# Minibinder variants against a Halobacillus thioredoxin family protein

The target is a thioredoxin family protein from Halobacillus.

Target sequence: MSEVILYVKDNCGLCEEVKDLLSLFEVQVVLVDIESDPALLEKYMLEIPVLKIGEEELDYRKIDYFELMKRLQ

Starting binder sequence: SSEERRLVAELARAGGRYVEMAARLAREPDAEPESFDELMTEFQDIVAEALSRISSPRLRQEAWNIHIAARMAIRRLKMLVLIRKAQ

The predicted pose of the binder on its target:
């Protein structure tokens, strides 16, 4: 079972949608709240949700069922 | 401040224009999914500029909500195109 990291914050409807989308796949999701770390907030505020799979990151523009199928089976 | 309120109002109007551009694009039979990514990036750049000039926490939250709403609308239109191309 693959492990992926999802960078999120509160008051983010798409973040919730992506959590639901990921539940369709055999993955363990590690949630990281970017508001817990000023460096994460600066880096990701406008990009969230950001999904990290290994060394690759997909942001809100790219995350969809088809891209996840390609990468997560 | 009243300048910050004007920035938020301008941002909301820009968000509406980008959603409308995306809606027109989605009606084109040969629309490319990548074009929606470009529209989202263009609007995000406008959001980033506005946020660089807004310090009020409440107005920053409004700008964030405008960004989220616009990009969600554009993403849904992108999804319609992706589904159409998969058929």
């Amino acid at each position: 079972m693959s492990e992926v990291i999802l960078y999120v914050k509160d008051n983010c409807g798409l973040c919730e949608e992506v959590k639901d989308l990921l539940s369709l796949f055999e993955v363990q999701v590690v949630l990281v709240d970017i508001e817990s770390d000023p460096a994460l907030l600066e880096k990701y505020m406008l990009e969230i949700p950001v999904l990290k799979i290994g060394e690759e990151e997909l942001d809100y523009r790219k995350i969809d069922y088809f891209e996840l199928m390609k990468r997560l089976q | 401040s009243s300048e910050e309120r004007r920035l938020v109002a301008e941002l909301a109007r820009a968000g509406g224009r980008y959603v409308e551009m995306a809606a027109r694009l989605a009606r084109e039979p040969d629309a490319e999914p990548e074009s929606f990514d470009e529209l989202m990036t263009e609007f995000q750049d406008i959001v980033a500029e506005a946020l660089s000039r807004i310090s009020s926490p409440r107005l920053r939250q409004e700008a964030w909500n405008i960004h989220i709403a616009a990009r969600m609308a554009i993403r849904r239109l992108k999804m319609l195109v992706l589904i159409r191309k998969a058929q």

All structures and outcomes here are computed predictions, and none comes from a binding experiment.

## Arginine 60 to tyrosine, tryptophan 64 to glutamine, methionine 79 to lysine

This candidate is a far poorer predicted binder than the start, with no reliable placement on the target. All three mutations lie in binder helix 3. Trp64 originally packs against target Lys9, Met45, Leu46 and Ile48 and hydrogen-bonds to the target's Asn11 backbone. Glutamine probably cannot cover that surface, though the other mutations may contribute.

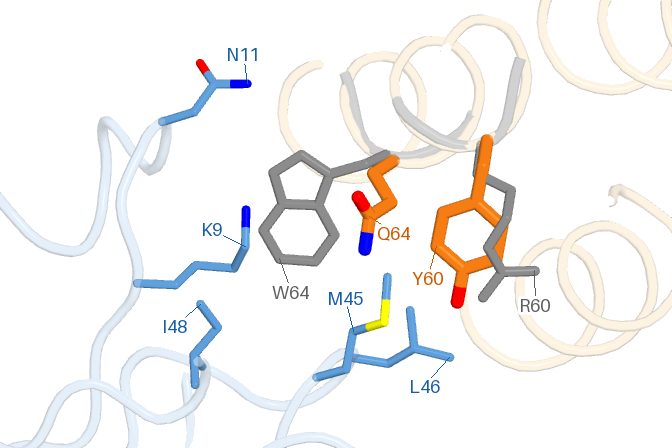
Tryptophan 64 to glutamine and arginine 60 to tyrosine (old gray, new orange), overlaid on the earlier pose beside target Met45 and Leu46 (blue). Throughout, dashed lines are the polar contacts of just the one model drawn; the text counts only contacts that most of the models share.

## Glutamine 44 to phenylalanine, histidine 67 to alanine, alanine 86 to tyrosine

These mutations are predicted to destabilize the complex greatly, leaving its geometry uncertain. In the start, Gln44 on binder helix 2 hydrogen-bonds to target Glu47, Tyr60 and Arg61, and His67 on helix 3 to the target's Leu46 backbone. Neither replacement side chain can form those bonds.

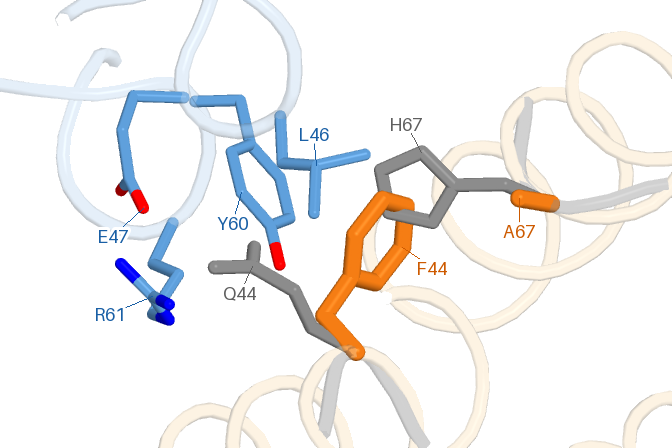
Glutamine 44 to phenylalanine and histidine 67 to alanine, overlaid on the earlier pose near target Leu46 and Tyr60.

## Glutamine 44 to isoleucine, valine 47 to leucine, leucine 51 to methionine

Changing helix 2 this way gives a much poorer predicted binder. Ile44 keeps only glutamine's packing against target Tyr60. Leu47 settles against target Leu46, while Met51 has no lasting partner. The added packing apparently cannot offset the losses, which include the binder's Arg75 bond to the target's Tyr60 backbone.

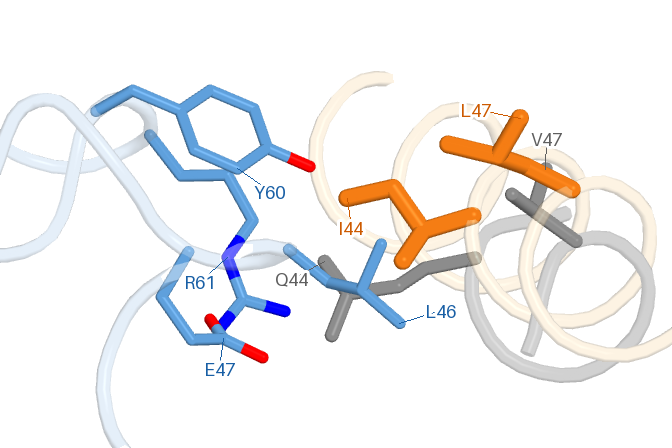
Glutamine 44 to isoleucine and valine 47 to leucine, near target Leu46 and Tyr60.

## Methionine 40 to valine, histidine 67 to valine, isoleucine 83 to valine

Predicted binding is far poorer, and no dependable pose emerges. The binder's Met40 had rested on target Tyr60 and Arg61. Valine is shorter, suits helices less well and cannot replace the hydrogen bond from binder His67, any of which could matter.

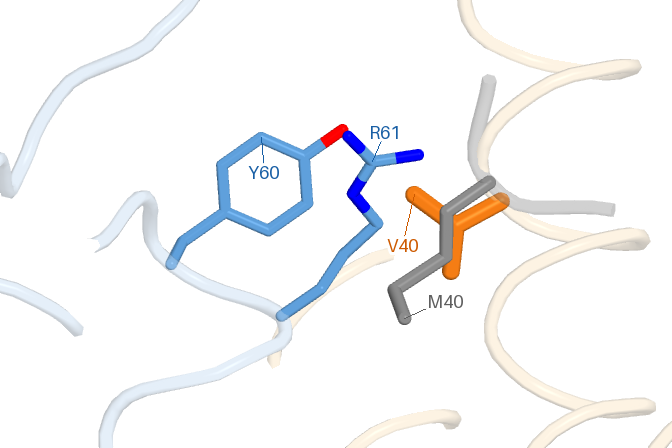
Methionine 40 to valine, beside target Tyr60 and Arg61.

## Threonine 41 to arginine, arginine 75 to methionine

This pair is predicted to destabilize the complex severely, and the new contacts are uncertain. On helix 3, binder Arg75 had hydrogen-bonded to the target backbone at Tyr60 and Ile63, and methionine has no equivalent donor. Replacing Thr41, which bonded to target Arg61, may also bring positive charges together.

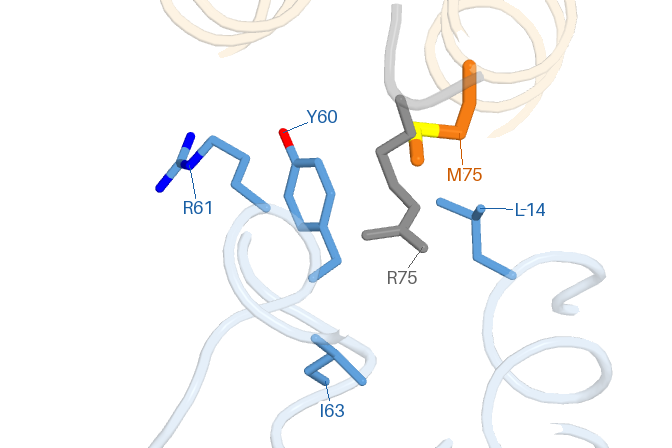
Arginine 75 to methionine, near target Leu14, Tyr60 and Ile63.

## Arginine 71 to lysine, arginine 75 to asparagine

The candidate is a much poorer predicted binder. On helix 3, Lys71 preserves arginine's bond to the target's Ile48 backbone and adds one to target Leu46. Asn75, however, only grazes target Leu14 and Tyr60 and makes no backbone bonds, so its short reach is the likelier problem.

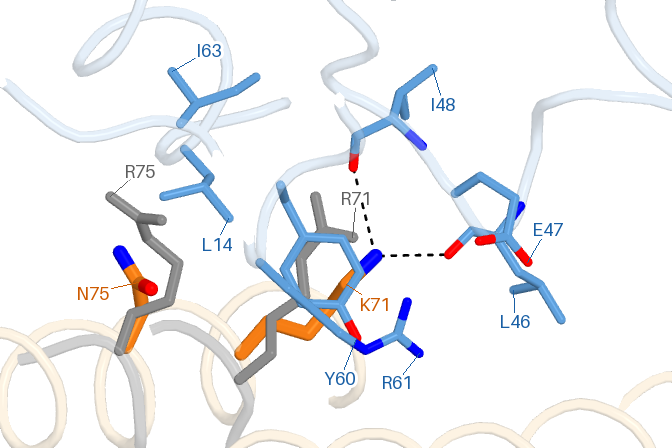
Arginine 71 to lysine and arginine 75 to asparagine, near target Ile48, Tyr60 and Ile63.

## Threonine 41 to tyrosine, arginine 71 to tyrosine, methionine 72 to leucine

A large destabilization is predicted, without a trustworthy pose. The original binder residues engage target Arg61 (Thr41), Ile48 and Tyr60 (Arg71), and Leu14 (Met72). Bulky, rigid tyrosines may fit poorly against the target's loops, but no single mutation can be blamed.

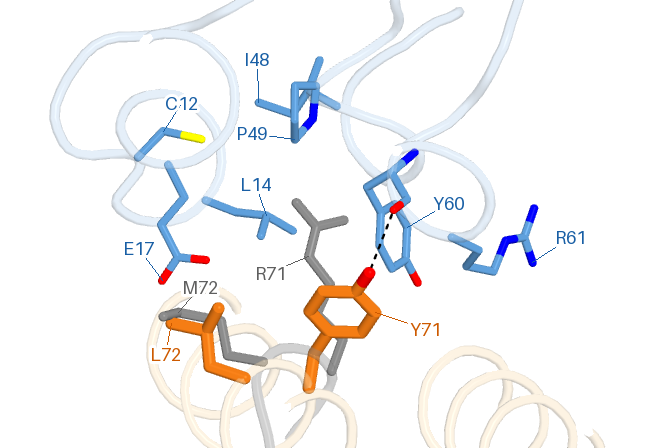
Arginine 71 to tyrosine and methionine 72 to leucine, near target Leu14, Ile48 and Tyr60.

## Asparagine 65 to histidine, arginine 75 to leucine

These helix 3 mutations make a far poorer predicted binder. Position 65 has no stable target contact before or after. Leu75 packs against target Leu14 and Tyr60 but gives up arginine's backbone bonds, suggesting that nonpolar packing alone is insufficient here.

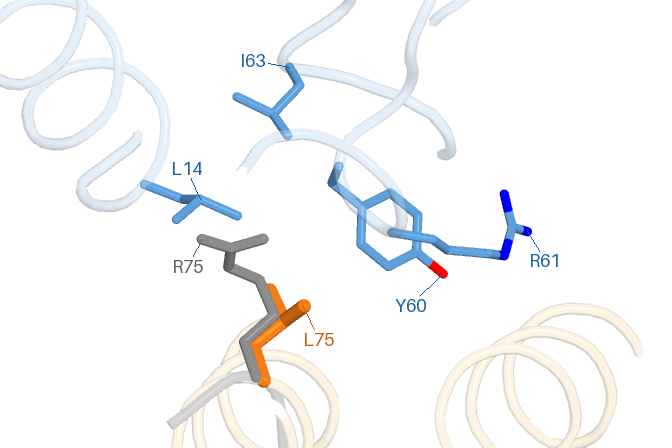
Arginine 75 to leucine, beside target Leu14 and Tyr60.

## Aspartate 37 to isoleucine, arginine 76 to glutamate, leucine 82 to isoleucine

The complex is predicted to be strongly destabilized and cannot be modelled with confidence. Isoleucine cannot keep the salt bridge from Asp37, on binder helix 2, to target Lys62. Binder Leu82 had also rested on target Phe66, where a differently branched side chain may fit less well.

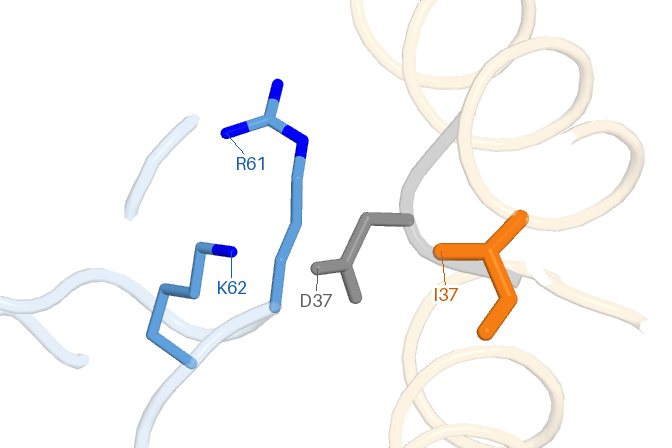
Aspartate 37 to isoleucine, overlaid on the earlier pose beside target Arg61 and Lys62.

## Methionine 40 to tyrosine, glutamine 44 to valine, arginine 71 to methionine

This candidate is a better predicted binder and replaces the start as the best design so far. Tyr40 still covers target Tyr60 and Arg61. Val44 and Met71 give up hydrogen bonds but keep packing against target Leu46 and Tyr60, respectively. Binder Trp64, His67 and Met72 gain packing against target Cys12, Leu46 and Glu17, in that order. A closer overall fit may outweigh the lost polar contacts, including the salt bridge from binder Asp37.

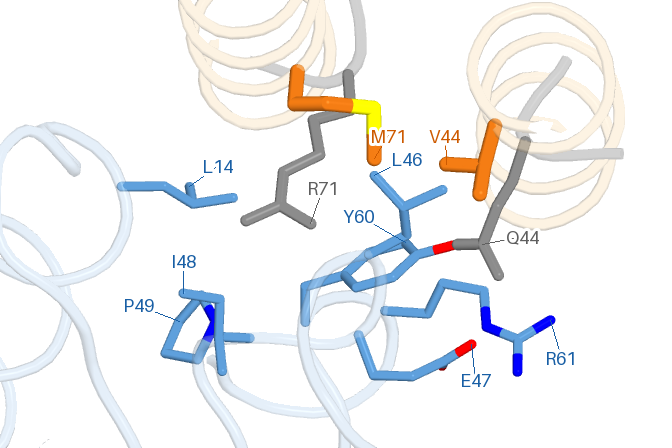
Glutamine 44 to valine and arginine 71 to methionine, near target Leu46 and Tyr60.

## Aspartate 37 to glutamate, leucine 51 to arginine, isoleucine 68 to glycine

Against the best design so far, predicted binding is far poorer, with no reliable pose. Leu51 on binder helix 2 had packed against target Leu46, an unpromising partner for charged arginine. Glycine may also loosen helix 3.

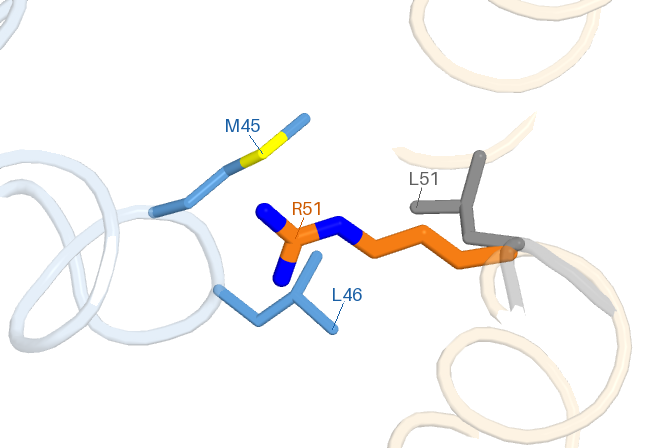
Leucine 51 to arginine, overlaid on the earlier pose near target Met45 and Leu46.

## Aspartate 37 to alanine, threonine 41 to tyrosine, isoleucine 68 to tyrosine

Together these are predicted to destabilize the complex greatly, leaving the binder's placement unclear. Its Asp37 and Thr41 had both engaged target Arg61, while Ile68 lightly brushed the target from Asn11 to Leu14. Tyrosine might crowd either site.

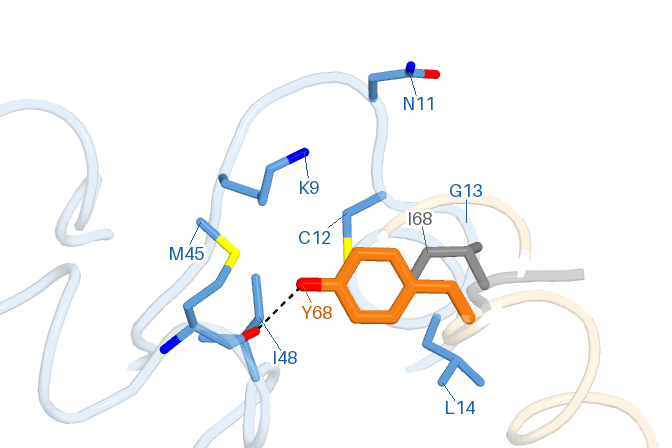
Isoleucine 68 to tyrosine, near target Asn11, Cys12, Gly13 and Leu14.

## Aspartate 37 to glutamate, arginine 75 to tyrosine

The result is a poorer predicted binder. Glu37 restores the salt bridge to target Lys62. Tyr75 retains packing against target Leu14 and a bond to the target's Ile63 backbone, but loses arginine's salt bridge to target Glu17. Binder Trp64 and Met72 also lose some packing, so a rigid, neutral donor may be only a partial substitute.

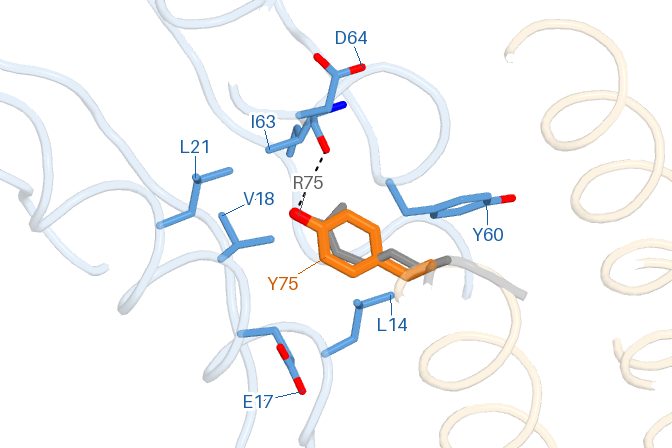
Arginine 75 to tyrosine, near target Leu14, Glu17 and Ile63.

## Tyrosine 40 to methionine, valine 44 to arginine

These helix 2 mutations are predicted to stabilize the complex, and both are carried forward. Met40 keeps tyrosine's partners. Arg44 maintains packing against target Leu46 and adds a salt bridge to target Glu47, a pairing suited to its long hydrocarbon stem and charged tip. That plausibly helps, although binder Asp37 also regains its bridge to target Lys62 and neither mutation is tested alone.

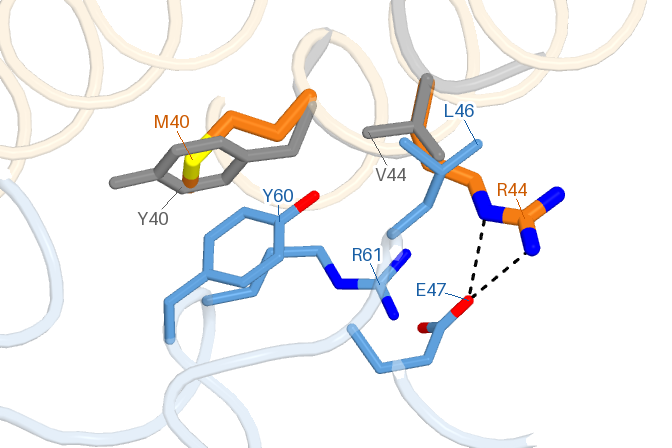
Valine 44 to arginine and tyrosine 40 to methionine, near target Leu46, Glu47 and Arg61.

## Methionine 40 to glutamine, tryptophan 64 to valine, methionine 79 to valine

This candidate is a poorer predicted binder than the best design so far. Gln40 preserves methionine's contacts, but Val79 no longer reaches target Asp64. Of the broad patch that tryptophan covered, Val64 touches only target Met45, which probably explains part of the decline.

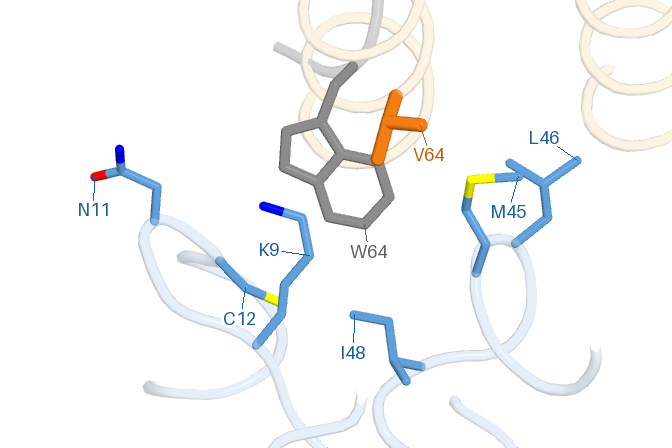
Tryptophan 64 to valine, near target Asn11, Met45 and Ile48.

## Tryptophan 64 to leucine, histidine 67 to phenylalanine, leucine 82 to methionine

These helix 3 mutations are predicted to destabilize the complex. Phe67 adds packing against target Tyr60, and Met82 keeps leucine's partners. Leu64 reaches target Lys9 and Met45 but loses target Cys12, Leu46, Ile48 and the Asn11 backbone bond. This again suggests a need for tryptophan's wide ring and hydrogen-bond donor.

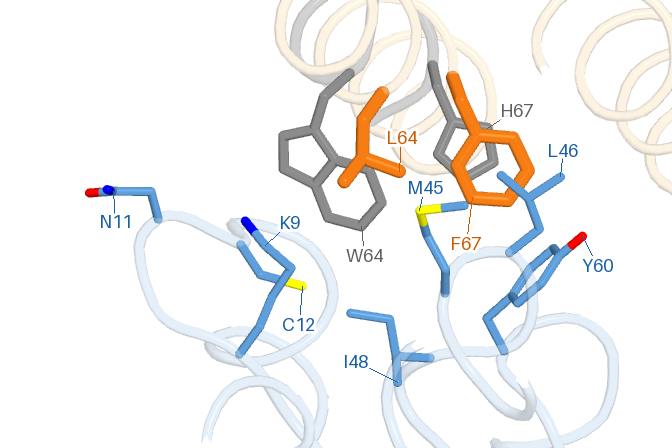
Tryptophan 64 to leucine and histidine 67 to phenylalanine, near target Met45, Leu46 and Tyr60.

## Arginine 75 to leucine, isoleucine 83 to arginine

Predicted binding is much poorer, with no convincing pose. Leucine cannot reproduce Arg75's salt bridge to target Glu17 or its bonds to the target backbone. Near the end of helix 3, binder Ile83 had only skimmed target Phe66, so position 75 seems the likelier cause.

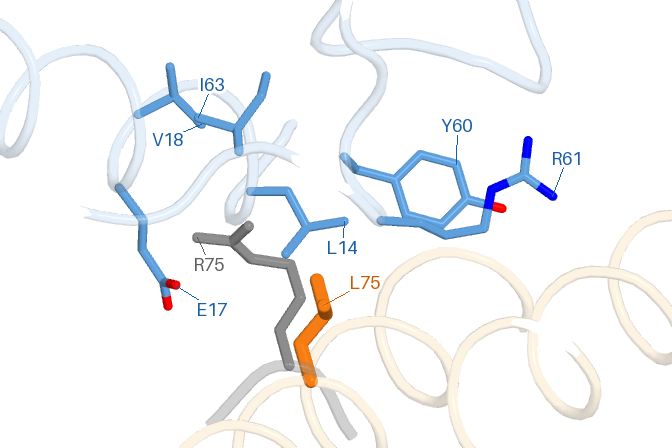
Arginine 75 to leucine, near target Glu17, Tyr60 and Ile63.

## Arginine 60 to histidine, methionine 71 to serine, arginine 75 to lysine

This combination is a better predicted binder and becomes the best design so far. Binder His60 packs against target Met45, which arginine scarcely reached. Ser71 keeps contact with target Tyr60 while losing target Leu14. Lys75 gives up the salt bridge to target Glu17 but bonds to the target backbone at Arg61 as well as Tyr60 and Ile63. Its compact, charged tip may suit this loop's carbonyl oxygens, though the three mutations' contributions cannot be separated.

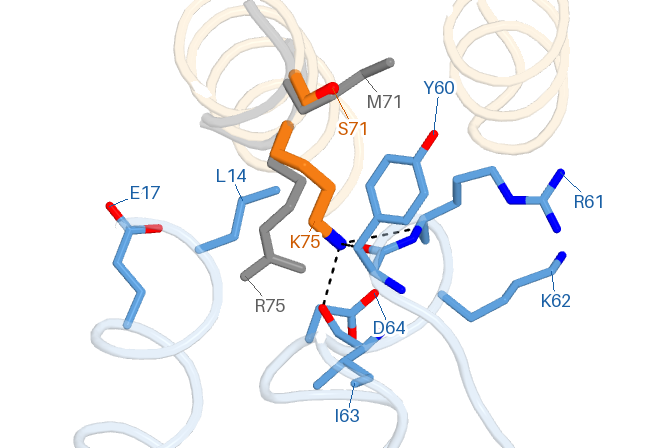
Arginine 75 to lysine and methionine 71 to serine, near target Tyr60, Arg61 and Ile63.

## Arginine 44 to alanine, methionine 72 to tryptophan, leucine 82 to methionine

These mutations are predicted to destabilize the complex sharply. Ala44 loses the salt bridge to target Glu47 and most of arginine's packing, while Met82 loses target Phe66. Trp72 retains methionine's contacts and adds a hydrogen bond to target Glu17, apparently too little to compensate.

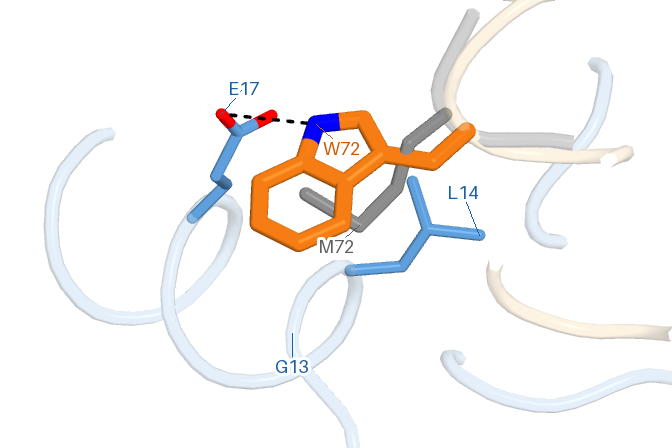
Methionine 72 to tryptophan, beside target Gly13, Leu14 and Glu17.

## Glutamine 44 to arginine, arginine 60 to histidine, arginine 71 to serine, arginine 75 to lysine

These four net mutations define the best design overall, a far better predicted binder than the start, with a confidently modelled interface.

Final binder sequence: SSEERRLVAELARAGGRYVEMAARLAREPDAEPESFDELMTEFRDIVAEALSRISSPRLHQEAWNIHIAASMAIKRLKMLVLIRKAQ

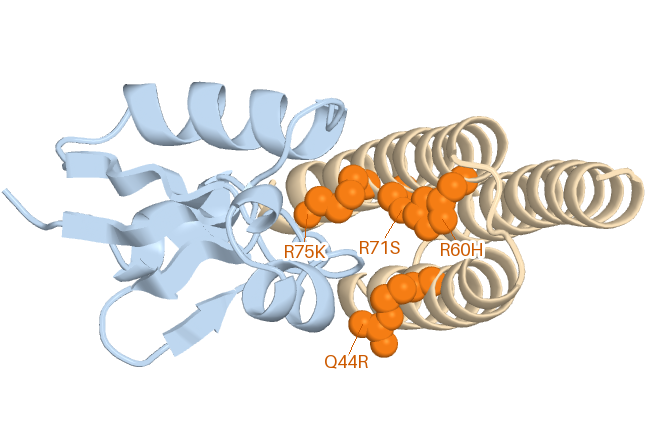
The final complex, with the target pale blue, the binder pale orange and side chains differing from the start as orange spheres.

## What this target wants from a binder

Because every candidate combines mutations, the preferences at single positions are inferences. On binder helix 3, the predictions favor tryptophan at 64, spanning the target loops around Asn11 and Met45, and a long, positive donor at 75, lysine or arginine, for the target backbone from Tyr60 to Ile63. Position 71 accepts methionine or serine. His60, His67 and Met72 add packing, and the helix's nonpolar end covers target Phe66.

On binder helix 2, they favor arginine at 44 against target Leu46 and Glu47, supported by Asp37, Met40 and Thr41 around target Arg61 and Lys62, and by Leu51 against target Leu46.

The predictions chiefly disfavor shrinking the binder's Trp64 or putting a neutral residue at 75. More tentatively, they argue against bulky residues at 41, alanine at 44, a charge at 51, and glycine or tyrosine at 68.